The starting design is a 67-residue minibinder that rests its second and third helices, and the loops beside them, against a loop-rich surface of an unsaturated glucuronyl hydrolase from Lachnospiraceae. All structures and binding effects here are computed, and none has been tested experimentally.

Target sequence: MREIRNVFEMCLKKLENTMRDMPCSLPEYYACSTGDYFHKYEEAPHDFMNTETWQPSFFTGQAVIAWEATKDEKYIKWLESFQHVYRDKVFLHSEHTMHDLGFLYILYSVGMYRITGDEAYKVISLKAADELAKRFNMKGGFIRAWGCAGDQGDDRAGVAIIDCMMNLSLLFWASEVTGNPFYRDIAVRHSDTVMKYFVREDGSVYHAYRFDPESGKALEGENFCGFGKDSSWARGASWAIYGFANCYIHTGNEKYLNISERICENFIDSVKAENADAVIPVWDFRLPKEKEPAEDTSAAAITASAVCEILKYRKNEKLRSYCEEVTTELIKEKYFDSSTDIPGMIQESNGLHHYTLFGDYYFMELLAKKEYHLISLW

Starting binder sequence: NREELIELLEKLKAILAEKHPNHQDVEETFRKIMHLYLKNPELEPFKDDVIDIARRVRKFAIDYGFL

Folding the sequences together gives this model.
Amino acid sequence: MREIRNVFEMCLKKLENTMRDMPCSLPEYYACSTGDYFHKYEEAPHDFMNTETWQPSFFTGQAVIAWEATKDEKYIKWLESFQHVYRDKVFLHSEHTMHDLGFLYILYSVGMYRITGDEAYKVISLKAADELAKRFNMKGGFIRAWGCAGDQGDDRAGVAIIDCMMNLSLLFWASEVTGNPFYRDIAVRHSDTVMKYFVREDGSVYHAYRFDPESGKALEGENFCGFGKDSSWARGASWAIYGFANCYIHTGNEKYLNISERICENFIDSVKAENADAVIPVWDFRLPKEKEPAEDTSAAAITASAVCEILKYRKNEKLRSYCEEVTTELIKEKYFDSSTDIPGMIQESNGLHHYTLFGDYYFMELLAKKEYHLISLW
Amino acid sequence: NREELIELLEKLKAILAEKHPNHQDVEETFRKIMHLYLKNPELEPFKDDVIDIARRVRKFAIDYGFL
């Protein structure tokens, strides 16, 4: 019996309890698993329509993984109950979407199309891809992260963030199912822009980069989620590693695999810089000494899951060894909460000393890749 | 506890007044406020202040996809 399988089965039980307690309401309940108190104060089971959010599909993504691992129809039945919610979000409320359409729709309707073949999910997913494509700035070659796509007066109109590298999978998917290169060409242009401006000489990455939205001119690196502009936000590096690996998978262009490996090697070096035995990154690699060096298990899980994909195409002992260290470390009692009545899975996420929903998703994804041969949704 | 909560509330208001508040600073400070408030019943008189700051954090999180 593999310890990983036992932990995955406990994750399935946590998910099943969440599904029972939240049968048709996505956003309100998941705040408990992340410990995110402000979600509890917002009475918003249907606020999904009017909120620019990225996280609800980490629950639906868990259920897609669970169905693929178990073939139990209860997961499909629960997932089918949200079809109209996701349809209406993108068809009727698209002004309340951002670049996170990839996170939202890869982990729901693209996944449901893969597992059911129901054409309704393809239609929904293609609409989401169109809405994501509308955010592309042709002159600058980037997808704007935040704000309404047409609002050039918004100070954020010229801002792209590293997280969008994961959203590109929706565009690659759209080109694959339609034969139309339009979506892939946008994804490739965005990837090349990120490679040119976000990735620093040492293999670290900016969280954000600012462009002039009218001219497309690249201006400067910026920061919203890391410690500062010149810092090294750990989860941002994880997004880059995974996103560039996905770009390789969808294009066959080795430059993307090469930069994914380079960023990952810098990530691992940064984890181990002060302690060769360290496995879980601090949330930002460049914190000043007076700042608590809180860990980010979500950055570890995302990176290890990306490494599972890289290793399908490249022998790299450093990455392989680290992926094994992460998998072994995350299932230990310090990080994995074995109490199946608690929705949260891995602790010490996002520098907050608590669970996060995205951390839990990538943890389940990692374990499913290791023990159930999960084919990546990205 | 009373002085600590007031200090944290003022800190978070200052953070949120910045043009582009740091997301980690917002969430970290908000979590400290909520942990302190929920753990200490004597802080109930601050309920309206805590609700107000929670709504401001949610509006900020909506603007940046922080949810």

The binder's Lys19, His20 and His23 gather around target Asp155 and Phe224, and helix 2 runs on past target Leu352 toward Tyr37. Helix 3 lies against target Phe38, while the tail hydrogen-bonds to target Trp54. Each design is compared with the parent sequence, meaning the best one so far.

Does p.Glu27Asn leave predicted binding unchanged? No, it goes down sharply. In the parent sequence, Glu27 of helix 2 leans against target Leu352. Asparagine is shorter and uncharged, so reach or charge may matter, but the variant cannot be placed reliably enough to tell which.

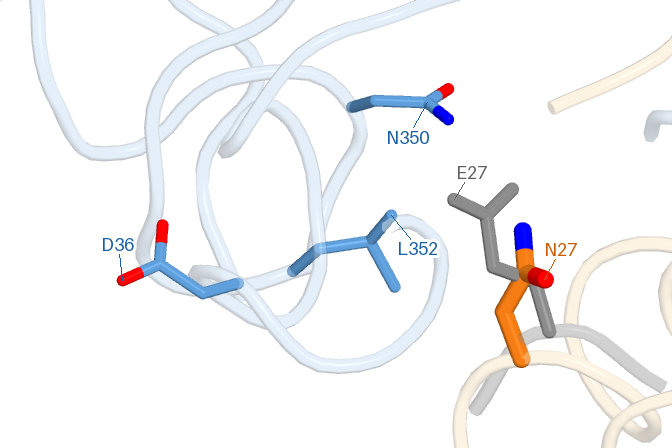
The p.Glu27Asn site, with the old side chain in gray, the new one in orange, and target Asp36, Asn350 and Leu352 in blue. Only one of the repeated predictions is pictured each time, with dashes for its possible hydrogen bonds; a bond that most other predictions lack is treated as absent in the text.

How is the computed favourability of binding affected by p.Glu28Leu with p.Arg58His? It goes down. Binder Glu28, in helix 2, forms a salt bridge with target Lys291. Binder Arg58, in helix 3, forms another with target Glu42 and lies against Phe38. Neither replacement is likely to keep its charge pair, but the new pose is uncertain and the two effects cannot be separated.

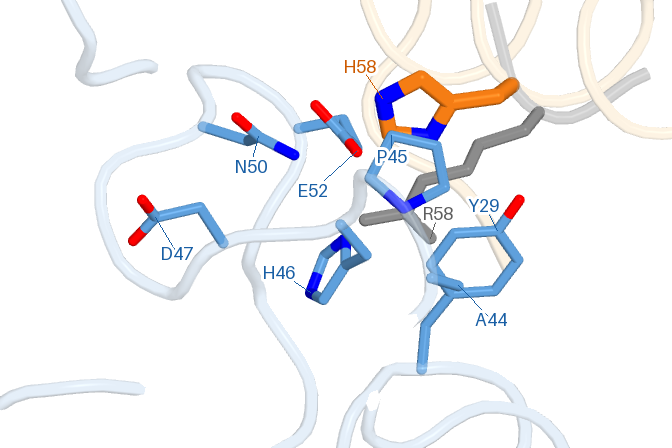
The p.Arg58His site, with target Tyr29, His46, Asp47 and Glu52.

Can you tell whether p.Gln24Tyr improves or worsens binding? It is predicted to worsen it. Gln24, early in helix 2, rests on target Trp283 and hydrogen-bonds to the backbone of target Asn350. A rigid phenol probably cannot reproduce the flexible amide's geometry, though its own contacts are unresolved.

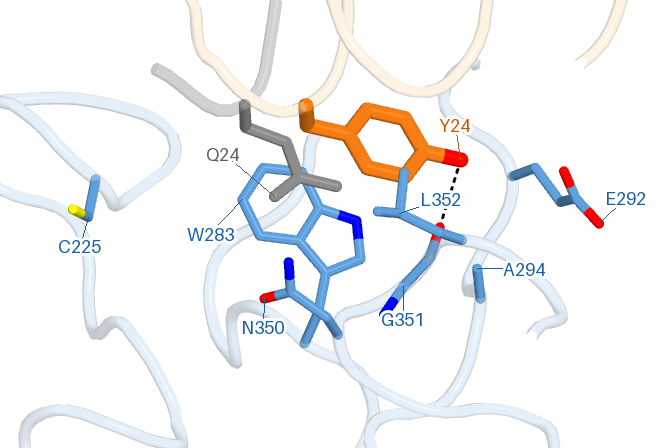
The p.Gln24Tyr site, with target Trp283, Asn350 and Leu352.

Does p.Gln24Phe improve binding, or is it a liability? It is a large predicted liability, with no dependable pose. Phenylalanine has no side-chain donor to replace glutamine's bond to target Asn350. Both aromatic results suggest that the amide is worth more than a ring near target Trp283.

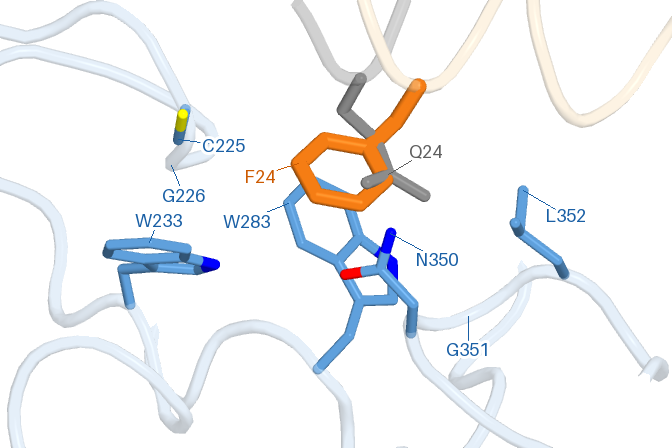
The p.Gln24Phe site, with target Trp233, Trp283 and Asn350.

Is p.Phe66Tyr tolerated without loss of affinity? No, predicted affinity is lost. Phe66, in the binder's tail, hydrogen-bonds to target Gln55 through its backbone, which tyrosine could also do. That contact does not explain the cost of the added hydroxyl, and the variant's placement is uncertain.

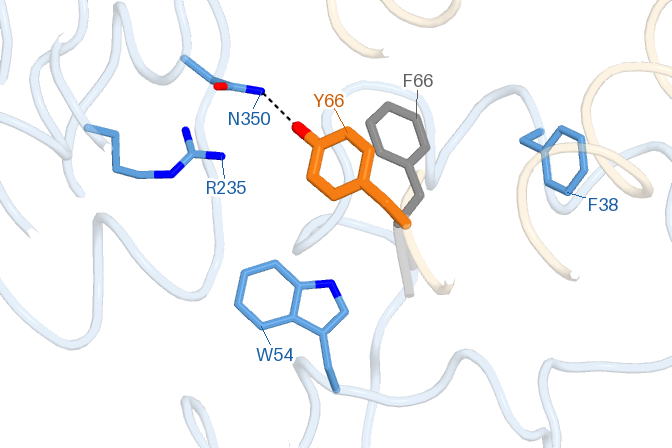
The p.Phe66Tyr site, with target Phe38, Trp54, Arg235 and Asn350.

Does p.His20Leu leave modelled binding unchanged? No, it falls steeply, and no clear pose emerges. His20, in the loop before helix 2, hydrogen-bonds to target Asp155 while touching Phe224. Leucine offers only nonpolar contact, which probably suits the aromatic neighbour but leaves the carboxylate short of a partner.

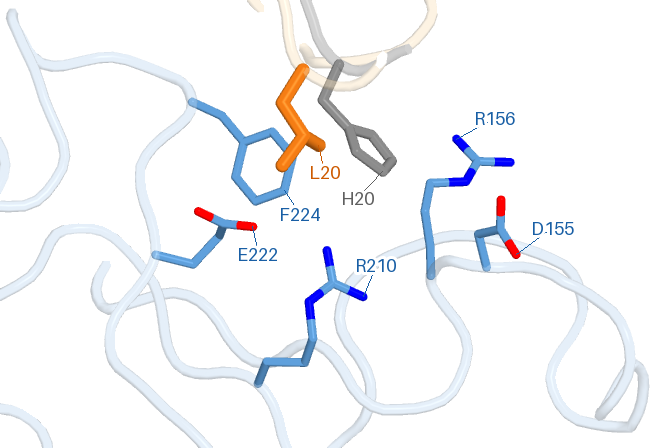
The p.His20Leu site, with target Asp155, Arg156 and Phe224.

How is the predicted favourability of binding affected by p.Pro21Leu? It goes down a long way. Binder Pro21 only grazes target Phe224, and the variant has no trustworthy pose, so contacts explain little. Proline restricts the backbone and may hold this loop in shape for its neighbours.

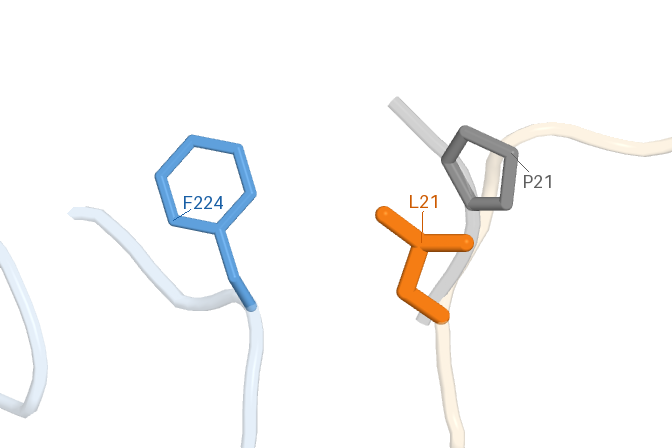
The p.Pro21Leu site, with target Phe224.

Can you tell whether p.Glu28Met improves or worsens binding? It is predicted to improve it. Binder position 28 trades its salt bridge with target Lys291 for packing against Leu352. An exposed charge pair often yields little in water, so covering a hydrophobic side chain with flexible methionine may pay better. The substitution joins the parent sequence.

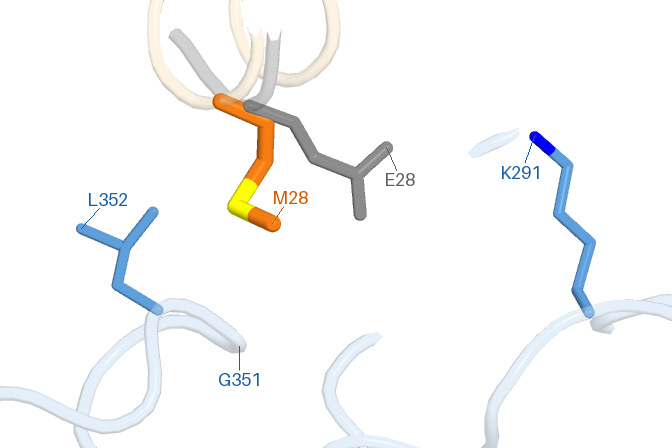
The p.Glu28Met site, with target Lys291, Gly351 and Leu352.

Does p.His20Asn with p.Tyr64Asn improve binding, or is the pair a liability? It is a severe predicted liability. Binder His20 engages target Asp155 and Phe224, while Tyr64, at the end of helix 3, lies against target Trp146, Arg156 and Phe224. Asparagine can hydrogen-bond but lacks a broad ring face. Lost packing is a plausible cause, although the pose is unresolved and neither substitution can be blamed alone.

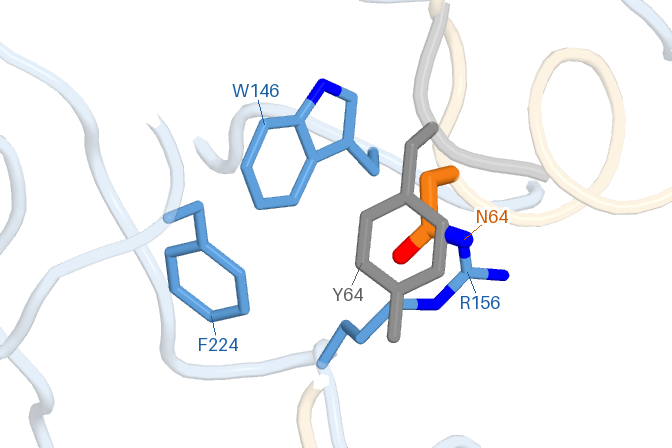
The p.Tyr64Asn substitution laid onto the parent's pose, with target Trp146, Arg156 and Phe224.

Is p.Met28Asp with p.Arg31Leu tolerated without loss of affinity? No, much of the computed affinity is lost. Both helix 2 positions touch target Leu352 in the parent sequence, and Arg31 also hydrogen-bonds to its backbone and meets target His354. Aspartate would put a charge beside a nonpolar patch, and leucine cannot keep arginine's hydrogen bond. Either could contribute, and the variant cannot be placed with confidence.

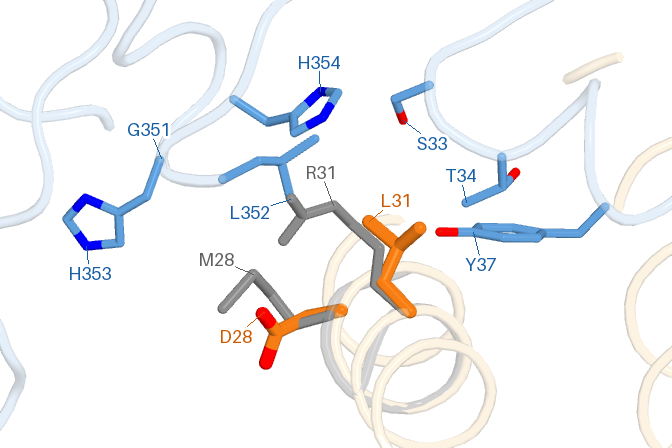
The p.Met28Asp and p.Arg31Leu substitutions laid onto the parent's pose, with target Tyr37, Leu352 and His354.

Does p.Arg31Val with p.Val50Tyr leave binding unchanged? No, predicted binding goes up. Val31 keeps the packing on target Leu352 without the hydrogen bond. In helix 3, Val50 only brushes target Tyr41, and Tyr50 finds no lasting partner. The binder shifts, bringing its His20 against target Arg156 and its His35 against target His354, while its Leu38 leaves target Tyr37. The gain may come from this reseating, but neither substitution is tested alone. Both are carried forward.

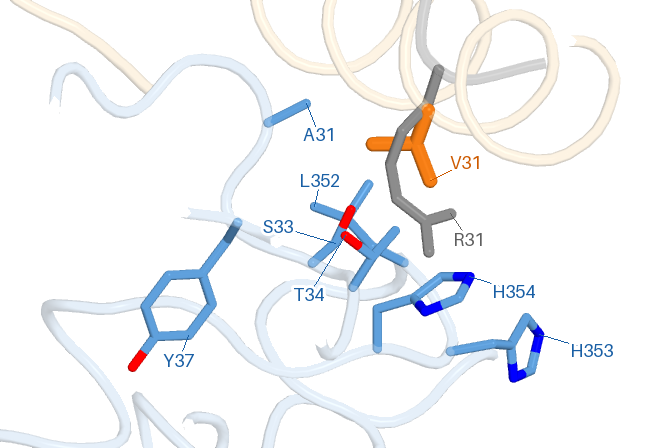
The p.Arg31Val site, with target Tyr37, Leu352 and His354.

How is the modelled favourability of binding affected by p.Phe66Ser? It goes up. In the current parent sequence, Phe66 merely skims target Trp54 and Gln55, whereas serine settles against Trp54. The binder shifts again, and its Arg58 gains contact with target Glu28. Binder Arg55 and Arg58 lose salt bridges to target Glu43 and Glu52 respectively, and binder Gly65 loses a backbone hydrogen bond to target Trp54. A small side chain may let the tail fit well enough to outweigh these losses. Ser66 is kept.

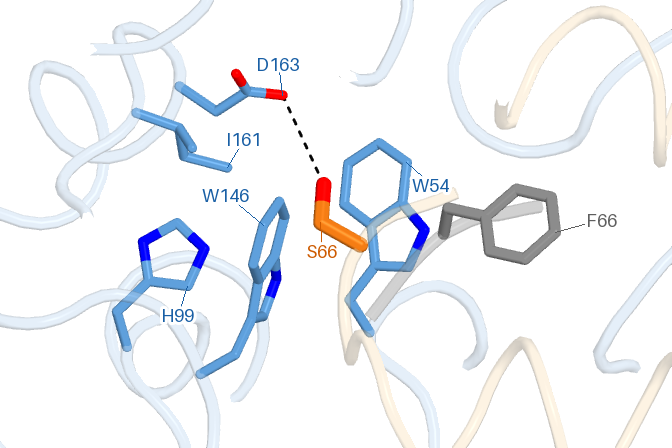
The p.Phe66Ser site, with target Trp54, His99 and Trp146.

Can you tell whether p.Arg58Leu with p.Ser66Trp improves or worsens binding? The pair is predicted to worsen it greatly. Leu58 still touches target Phe38 but gives up arginine's salt bridge and packing with target Glu28. Bulky Trp66 makes only glancing contact with target Thr53 and Trp54. As the pose moves, binder His20 and Met34 part from target Arg156 and His354 respectively. Lost charge, added bulk or both may be responsible.

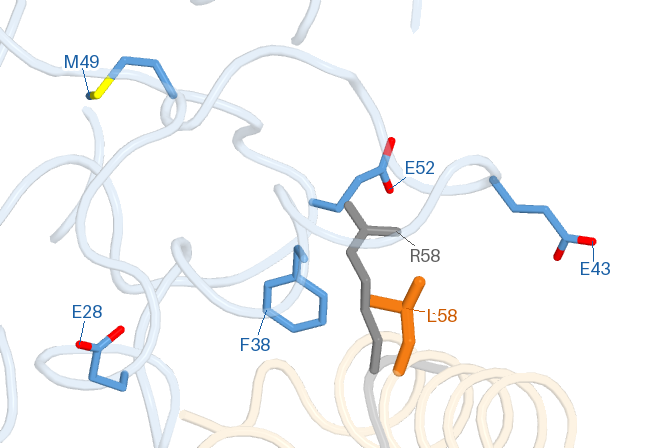
The p.Arg58Leu site, with target Glu28, Phe38 and Glu52.

Does p.Tyr64His improve binding, or is it a liability? It is a predicted liability. Binder Tyr64 nestles among target Trp146, Arg156 and Phe224, with a backbone hydrogen bond to Trp146. Histidine hardly reaches Trp146 and Arg156, suggesting that its smaller, more polar ring cannot fill the site. Farther off, binder Arg58 also loses its hold on target Glu28.

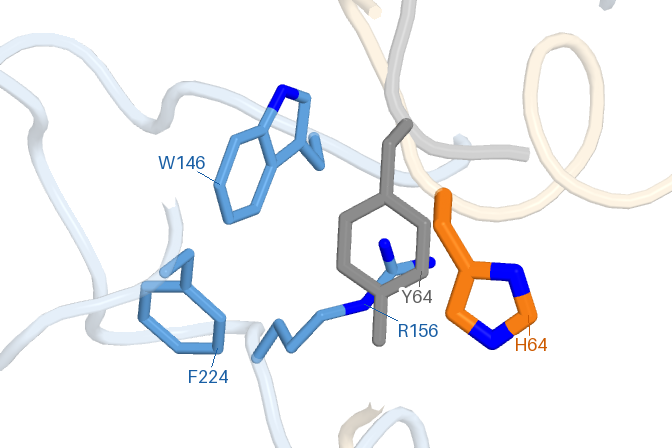
The p.Tyr64His site, with target Trp146, Arg156 and Phe224.

The best design overall carries p.Glu28Met, p.Arg31Val, p.Val50Tyr and p.Phe66Ser. It is predicted to bind far better than the start, and its interface is modelled with confidence.

Final binder sequence: NREELIELLEKLKAILAEKHPNHQDVEMTFVKIMHLYLKNPELEPFKDDYIDIARRVRKFAIDYGSL

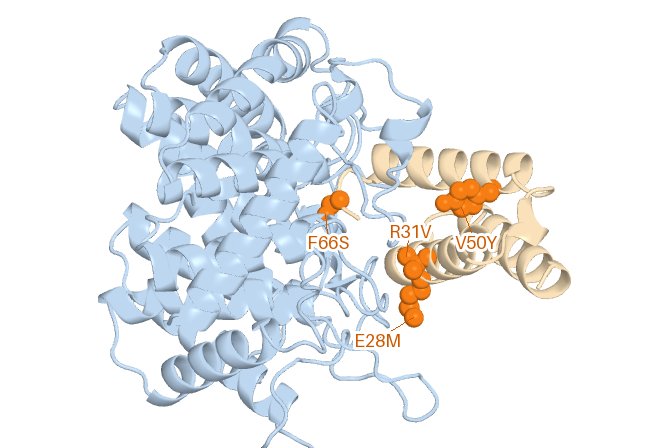
The final complex, with the target in pale blue, the binder in pale orange and the side chains that differ from the start as orange spheres.

The predictions favor a binder that surrounds target Trp146, Arg156 and Phe224 with rings, supplied by its His20, His23 and Tyr64, while its Lys19 and His20 satisfy target Asp155. Binder Pro21 is worth keeping, probably for loop shape. Helix 2 does best with polar Gln24 and Glu27 hydrogen-bonding to target Asn350, followed by nonpolar Met28 and Val31 over target Leu352, and Met34 and His35 against target His354.

On helix 3, the models favor long, positive side chains: Arg55 and Arg58 lie across target Phe38 and pair with target Glu42 and Glu28 respectively. In the tail they favor a small residue at position 66, with the neighbouring backbone hydrogen-bonded to target Trp54. They argue against aromatic residues at binder positions 24 and 66, leucine at 20 or 21, and shorter side chains at 27 or 64. Less certainly, because these appear only in paired substitutions, they also argue against aspartate at binder position 28 and giving up the arginine at 58.